Target, a MarR-type helix-turn-helix protein from Lacticaseibacillus: MELENEHSVVEALYRLNTLNQGHVLAKLRELSLTIHQARSLSFIAKHPQTSQKKLADYLGKQDATVTNLVKVLEQRDLVSRVVVPGNERQKAVSLTAKGQALVVKIHGVFHDREAAVEQLLSTDETTQLLNLLHRLSRELNA

Starting nanobody: QVQLVESGGGLVQVGGSLRLSCVVSGSIDDIYSIGWYRQAPGKRREMVADILYVGIKYYAGSVKGRFTISRDNAKKTSYLQMNNVKPEDTGVYYCRLRAYWLYWGQGTQVTVSS

The two are predicted to dock like this:
């Protein structure tokens, strides 16, 4: 009976995820970003004029936590907030030009990581692996 | 059902130009990128160009400065403009859409001849 078993799919996924997270976090630290800041900027790039509530839902975090996160990004001149006309409690969030330039670098970190995987695996292997991971994610989440 | 249909392949002379098109049909949520890959006989399929939904473009070093990727979101179409083609550009060119799943087109042959 083994808790750490190299024949275990679940253990292999955990170890691979840990390795990959370490690499990505190190690259994001070179950009002076936490993972949540990077995820927030990428989300805002995809959904311009979004709300802090939509961002909180995306991140799976409390509204107060996201308010503080957005305040830090605003202080760094990466995002701006505008009060929605007719609703003082709602603020639209969008990227500044500086924020957009940083998003390009964030996407570069992830694109380079995907390119590294594609150097190690064939396109057939990559496709098969992704299909298996998505099936596990759907069926185990039930 | 999602389908990717490539067109524009064919025979082209060294130094010439060719434009490939990829039309995406069907309903797709959360598109991350659309790109072009190529495969020569006996070689692995390699990335040529990729354009992210947010507009960022990537190119393989071997085609940088000669090829341009673009898209028309209204037409759900990606383009690969191939200029100054070389014999090593010969191969089957595949459109790839990355969303929740990876979707591949059936490929279009590009043959560069002298």
């Amino acid at each position: 009976m083994e808790l750490e078993n190299e024949h275990s799919v679940v253990e292999a996924l955990y170890r691979l995820n840990t390795l990959n997270q370490g690499h990505v976090l190190a690259k994001l630290r070179e950009l002076s970003l936490t993972i949540h800041q990077a995820r927030s900027l990428s989300f805002i790039a995809k959904h311009p004029q979004t709300s802090q509530k939509k961002l909180a839902d995306y991140l799976g975090k409390q509204d107060a936590t996201v308010t503080n996160l957005v305040k830090v990004l605003e202080q760094r001149d990466l995002v701006s907030r505008v009060v929605v006309p007719g609703n003082e409690r709602q603020k639209a969030v969008s990227l500044t030009a500086k924020g957009q330039a940083l998003v390009v670098k964030i996407h570069g970190v992830f694109h380079d990581r995907e390119a590294a995987v594609e150097q190690l695996l064939s396109t057939d292997e990559t496709t098969q692996l992704l299909n298996l991971l998505h099936r596990l994610s759907r069926e185990l989440n039930a | 059902q999602v389908q990717l249909v490539e067109s524009g392949g064919g025979l082209v002379q060294v130094g010439g130009s060719l434009r490939l098109s990829c039309v995406v049909s069907g309903s797709i949520d959360d598109i991350y990128s659309i790109g072009w890959y190529r495969q020569a006989p006996g070689k692995r399929r390699e990335m040529v160009a990729d354009i992210l939904y947010v507009g960022i473009k990537y190119y393989a070093g071997s085609v940088k400065g000669r090829f341009t990727i673009s898209r028309d979101n209204a037409k759900k179409t990606s383009y690969l403009q191939m200029n100054n083609v070389k014999p090593e550009d010969t191969g089957v060119y595949y459109c790839r859409l990355r969303a929740y799943w990876l979707y591949w087109g059936q490929g279009t042959q590009v043959t560069v001849s002298s």

The site was mostly helical, taking in the target's Lys46 and a stretch from Val103 to Arg138. The nanobody's CDR2 lay against Lys46 and the Val104 to His111 segment, while CDR3 reached Glu114, Glu118, Leu130, Asn131 and His134. Framework residues met Glu118, Thr123 and the nearby backbone. Numbering runs sequentially along each chain, without an antibody scheme.

All structures and binding effects described here were computed, not measured. Each mutant was built on the reference, the best design up to that point, and compared with it. Replacements always refer to the nanobody.

Ile31 to Asp in CDR1, with Trp101 to Tyr in CDR3, improved the modelled interface. Ile31 had made no stable contact, whereas Asp31 formed a salt bridge with the target's Lys46. Tyr101 gave up the tryptophan's packing on Asn131 but stayed against His134 and hydrogen-bonded to Arg138. The binder's Arg44 stopped packing on Gln119. Either new polar partnership could explain the gain, and both replacements entered the reference.

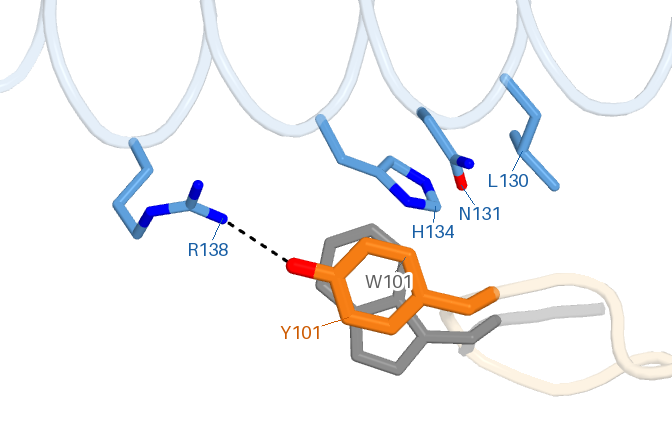
Trp101 to Tyr near Asn131, His134 and Arg138, with the old side chain gray, the new one orange and target residues blue. Only one of the repeated predictions is pictured each time, with dashes for its possible hydrogen bonds; the text counts only contacts that most of the models share.

Ile56 to Val in CDR2, with Leu102 to Ile in CDR3, was predicted to bind worse. Ile56 had covered the target's Val103, Val104 and His107, but valine, a carbon shorter, reached only Val104. Position 102 still met Leu130. Reduced nonpolar coverage was a plausible cause, and the pair was dropped.

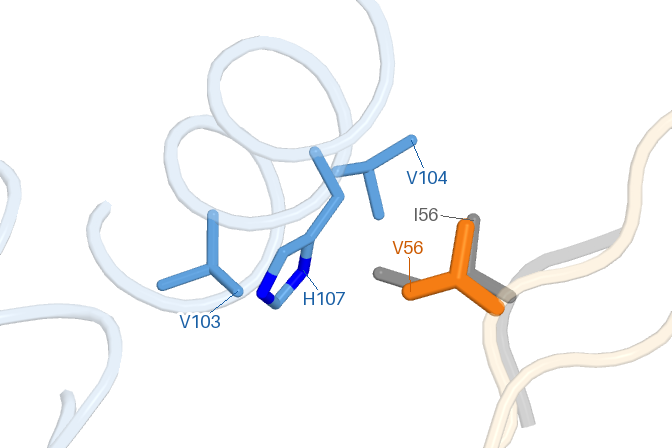
Ile56 to Val beside the target's Val103, Val104 and His107.

Asp50 to Glu in CDR2 and Tyr100 to Phe in CDR3 came out behind in the prediction. The longer acid still hydrogen-bonded to the target's His111, and Phe100 kept both the packing and the backbone hydrogen bond to His134. The contacts therefore left this loss unexplained.

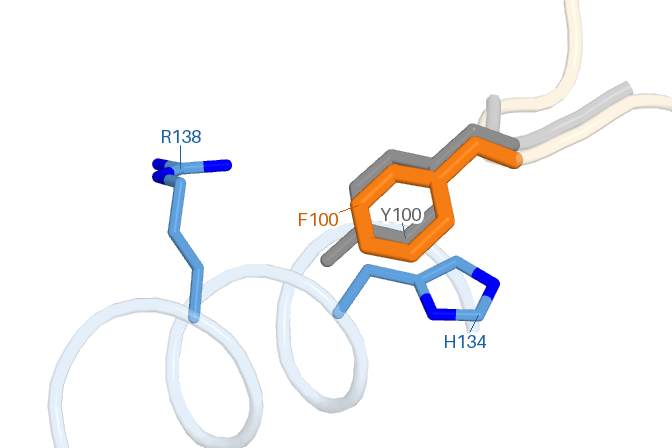
Tyr100 to Phe with the target's His134 and Arg138.

Tyr53 to Ala and Val54 to Ile, neighbours in CDR2, were together predicted to be beneficial. In the reference, Tyr53 had no persistent contact, and alanine made none either. Ile54 retained valine's packing on the target's Lys46 and extended to His107. That added reach may have helped, although the binder's Tyr101 lost its bond to Arg138. This mutant became the reference.

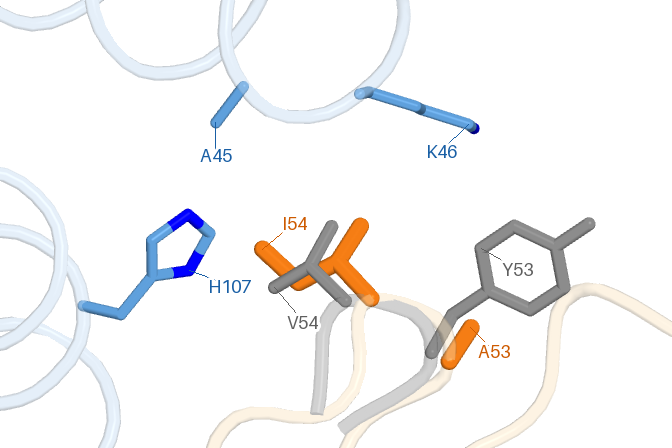
Tyr53 to Ala and Val54 to Ile near the target's Ala45, Lys46 and His107.

With Ile54 to His and Tyr100 to Gln, the modelled interface deteriorated sharply. No reliable binding arrangement emerged, so new contacts could not be read. The mutant had put polar side chains in place of both the isoleucine against the target's Lys46 and His107 and the ring against His134.

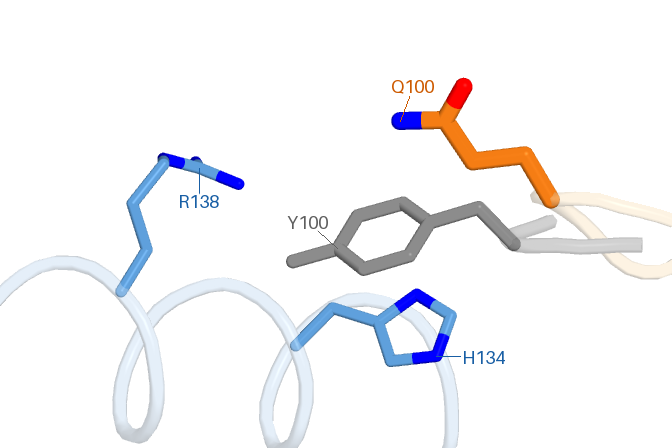
Tyr100 to Gln alongside the target's His134 and Arg138.

Asp31 to Thr, combined with Tyr100 to Phe, was predicted to bind much worse. Uncharged threonine touched the target's Lys46 but could not form the salt bridge, while Phe100 preserved the His134 contacts. Elsewhere, the binder's Tyr101 regained Arg138, and Arg44 lost its bond to the Glu118 backbone. The missing charge pair may have contributed, but Phe100 had also appeared in an earlier setback.

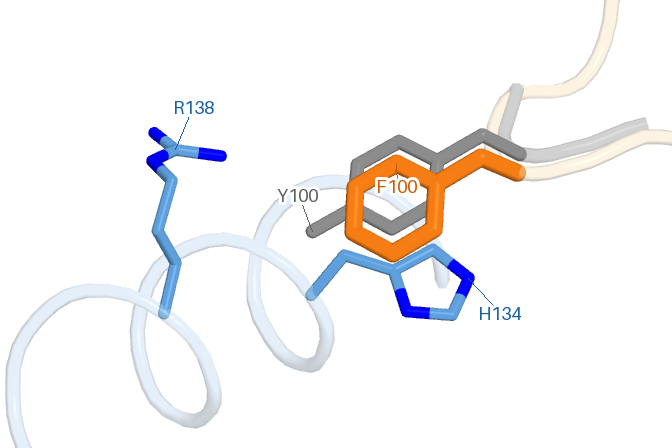
Tyr100 to Phe next to the target's His134 and Arg138.

Tyr58 to Arg in CDR2, again with Tyr100 to Phe, fell far behind in the prediction. Tyr58 had rested on the target's Gly108 and His111 and hydrogen-bonded to the Gly108 backbone. Glycine leaves room for a flat ring against a helix, and flexible, charged arginine was probably a poor substitute, though the complex was too uncertain to show this.

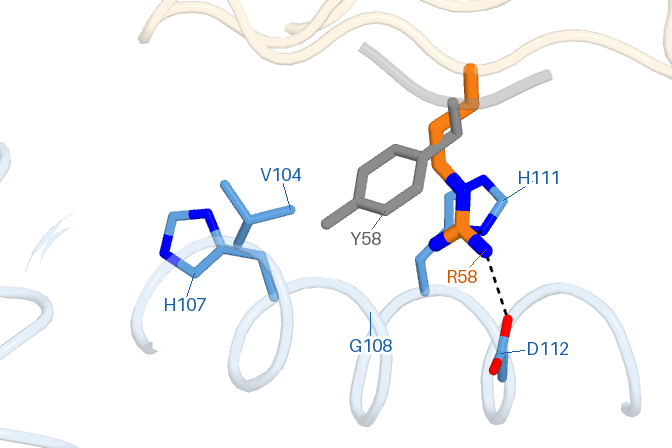
Tyr58 to Arg by the target's His107, Gly108 and His111.

Arg98 to Asp and Tyr100 to Arg, both in CDR3, were predicted to be deleterious. Arg98 had formed salt bridges with the target's Glu114 and Glu118. Aspartate, short and of the same charge as those residues, held no lasting contact. Since Arg100 maintained the His134 contacts, the charge reversal was the more evident suspect.

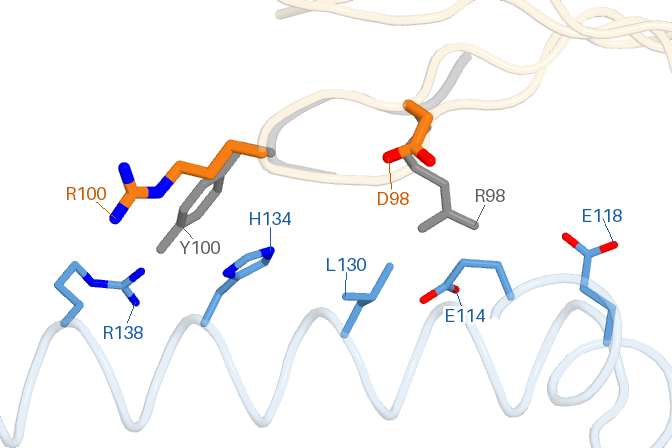
Arg98 to Asp and Tyr100 to Arg with the target's Glu114, Glu118 and His134.

The modelled interface deteriorated with Ile56 to Leu and Leu102 to Ile. Both replacements merely moved a side-chain branch. Leu56 kept the target's Val104 and His107 but missed Val103, and Ile102 kept Leu130 but missed Thr126, which Leu102 touched in this reference. Shape, and not just hydrophobicity, seemed to matter.

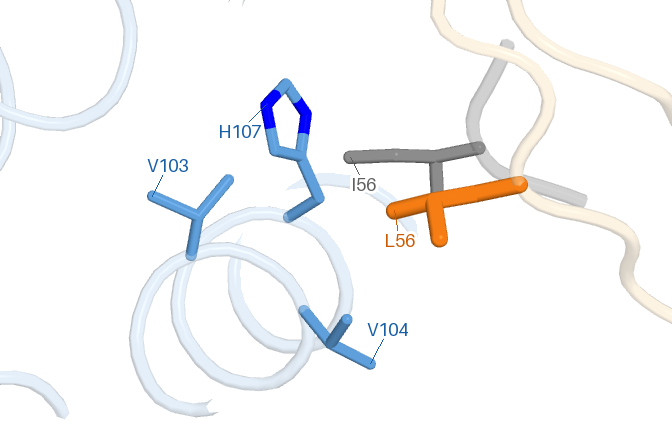
Ile56 to Leu against the target's Val103, Val104 and His107.

Asp31 to Tyr with Arg98 to His was predicted to bind worse. Tyr31 leaned on the target's Lys46 without pairing with its charge. Histidine, shorter than arginine and mostly neutral, only grazed Glu114 and no longer reached Glu118. Salt bridges vanished at both positions, so neither could be blamed alone.

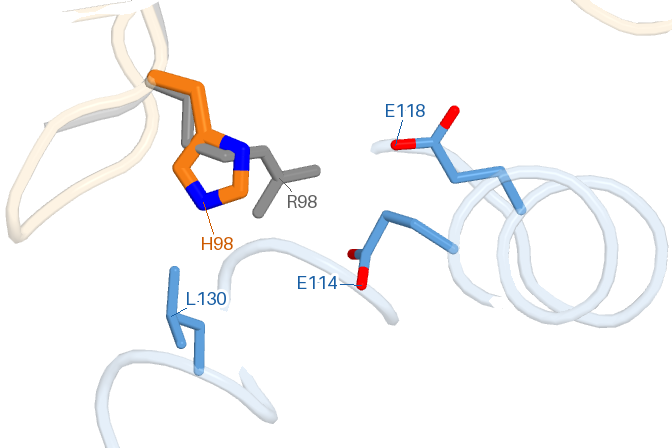
Arg98 to His near the target's Glu114 and Glu118.

Ile54 to Arg and Tyr100 to Leu were predicted to be strongly deleterious, and the nanobody could not be placed with confidence. Arginine would have brought a positive charge beside the target's Lys46, while leucine removed the ring against His134. As with histidine at position 54, the result was consistent with a preference for a nonpolar residue there, but position 100 had changed both times.

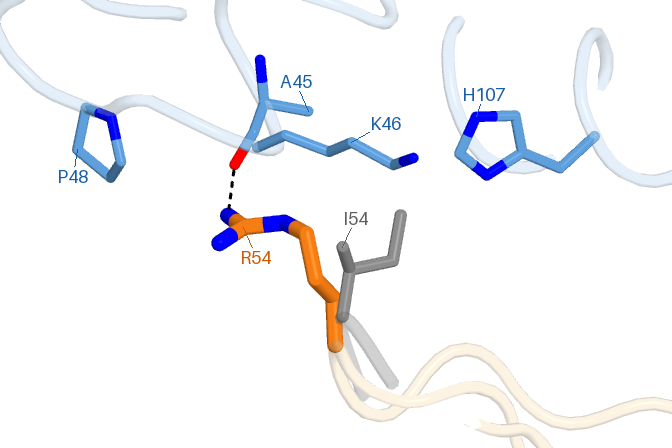
Ile54 to Arg near the target's Lys46 and His107.

For Tyr58 to Gln with Arg96 to Leu in CDR3, predicted binding was far worse, and no dependable model of the complex resulted. Glutamine lacked the flat ring that had covered the target's Gly108 and His111, and leucine could not reproduce the salt bridge to Glu118. Either loss might have sufficed.

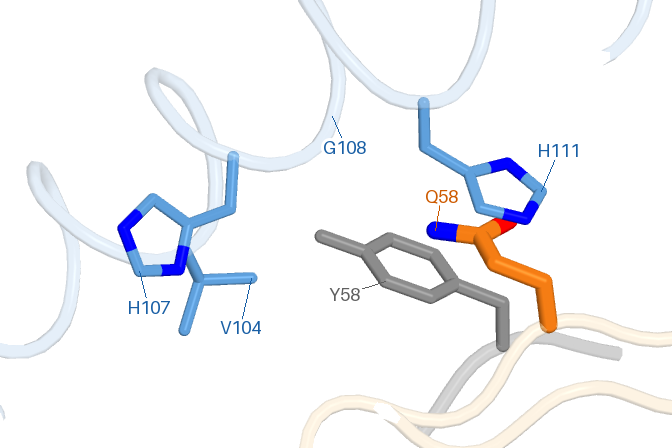
Tyr58 to Gln beside the target's His107, Gly108 and His111.

Ile54 to Val, paired with Leu102 to Ile, came out behind in the prediction. Val54 retained the target's Lys46 but fell short of His107, and Ile102 again gave up Thr126. The binder's Arg44 also lost its bond to the Glu118 backbone. Thinner packing in both loops offered a likely explanation.

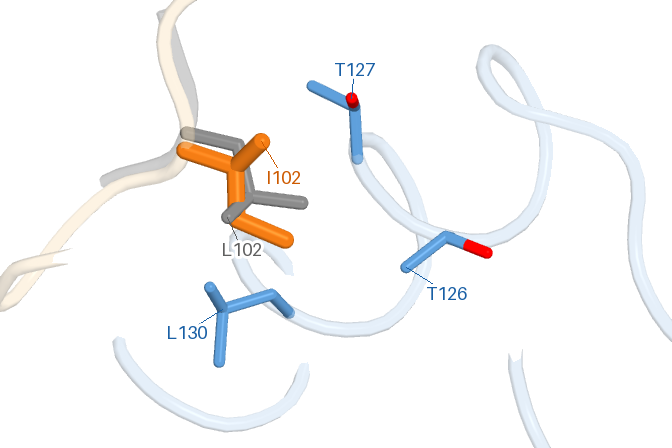
Leu102 to Ile with the target's Thr126, Thr127 and Leu130.

Ser33 to Thr in CDR1 and Leu52 to Glu in CDR2 were predicted to bind better. Position 33 had no regular target contact with either residue. Leu52 had simply packed on the target's His107, whereas Glu52 both packed and hydrogen-bonded, a carboxylate being a natural partner for an imidazole NH. The gain came despite the loss of the bridge from Asp31 to Lys46 and of Ile54's contact with His107. Tyr58's backbone partner shifted from Gly108 to His107. The new Glu52 bond was the most visible explanation, and both replacements passed into the reference.

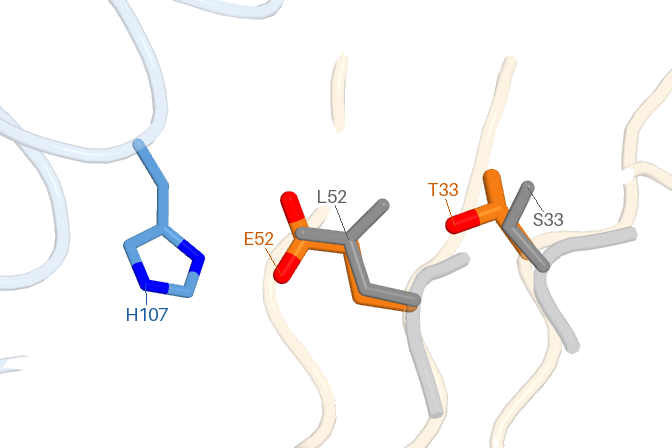
Ser33 to Thr and Leu52 to Glu with the target's His107.

On this new background, Ile56 to Leu with Leu102 to Ile made the modelled interface deteriorate markedly. Leu56 matched isoleucine's contacts with the target's Val104 and His107, but Ile102 lost Thr126, and Tyr58 lost its bond to the His107 backbone. Asp31 recovered its bridge to Lys46 and Ile54 returned to His107, so the contacts did not readily explain so large a drop.

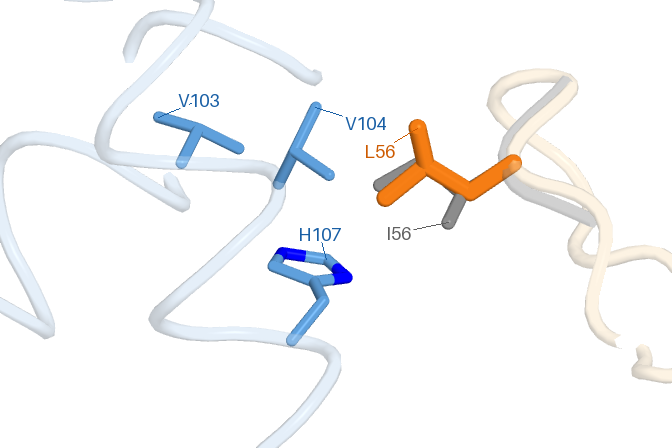
Ile56 to Leu near the target's Val103, Val104 and His107.

Asp50 to Thr and Tyr58 to Asn were predicted to bind far worse. Thr50 only brushed the target's His111, where aspartate had hydrogen-bonded. Asn58 still touched His111 but lacked the bond to the His107 backbone. The binder's Asp31 regained its salt bridge and Tyr37 added packing on Glu118, which apparently could not offset the weaker hold around the histidines.

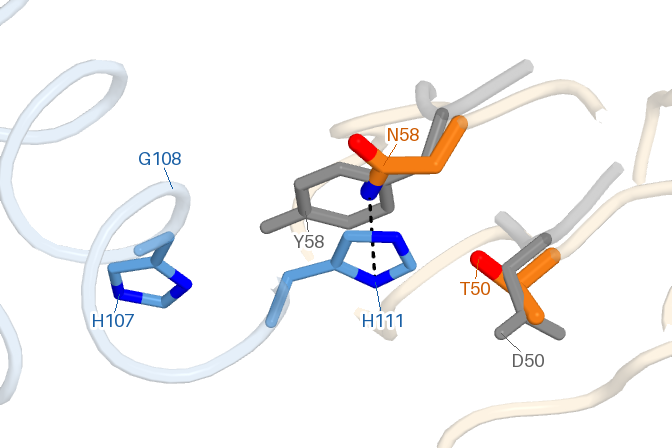
Asp50 to Thr and Tyr58 to Asn around the target's His107, Gly108 and His111.

Ile28 to Val in CDR1, with Tyr58 to Phe, was predicted to be roughly neutral. Neither residue at position 28 engaged the target steadily. Phe58 gave up the hydrogen bond but packed across His107, Gly108 and His111. Set against the arginine, glutamine and asparagine mutants, this suggested that the ring mattered more than the hydroxyl. The reference was retained.

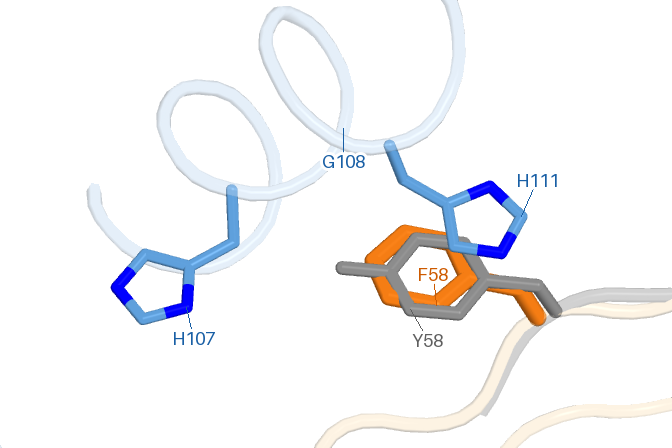
Tyr58 to Phe over the target's His107, Gly108 and His111.

The best design overall thus carried Asp31, Thr33, Glu52, Ala53, Ile54 and Tyr101. It came out far ahead of the start in the prediction, with moderate confidence in its modelled interface.

Final nanobody: QVQLVESGGGLVQVGGSLRLSCVVSGSIDDDYTIGWYRQAPGKRREMVADIEAIGIKYYAGSVKGRFTISRDNAKKTSYLQMNNVKPEDTGVYYCRLRAYYLYWGQGTQVTVSS

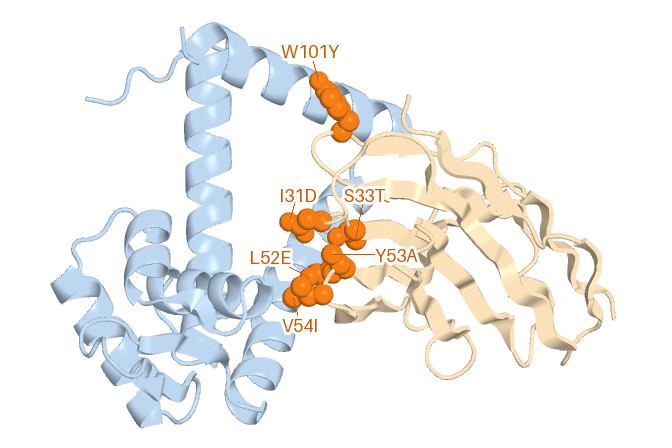
The final complex, with the target pale blue, the binder pale orange and side chains that differ from the start as orange spheres.

Because replacements always came in pairs, the preferences at individual positions remained inferences. The predictions favored a CDR2 fitted around the target's histidines: Asp50 bonding to His111, Glu52 bonding to His107 and an aromatic ring at position 58. Isoleucine suited position 54, against Lys46, and position 56, against Val104 and His107. Further along, they favored Arg96 paired with Glu118, Tyr100 against His134 and Leu102 across Thr126 and Leu130. The framework's Tyr37, Arg44, Arg45 and Trp104 supported the stretch from Glu118 to Thr123, but were never varied. Asp31 and Arg98 also seemed worth keeping near their oppositely charged partners, although neither salt bridge persisted in the final model.

The changes to avoid, according to the predictions, were placing like charges beside Lys46 or the glutamates, removing the ring at position 58, and shortening or rebranching the aliphatic side chains at 54, 56 and 102. Every mutant that replaced Tyr100 also fell behind, even when its contacts survived.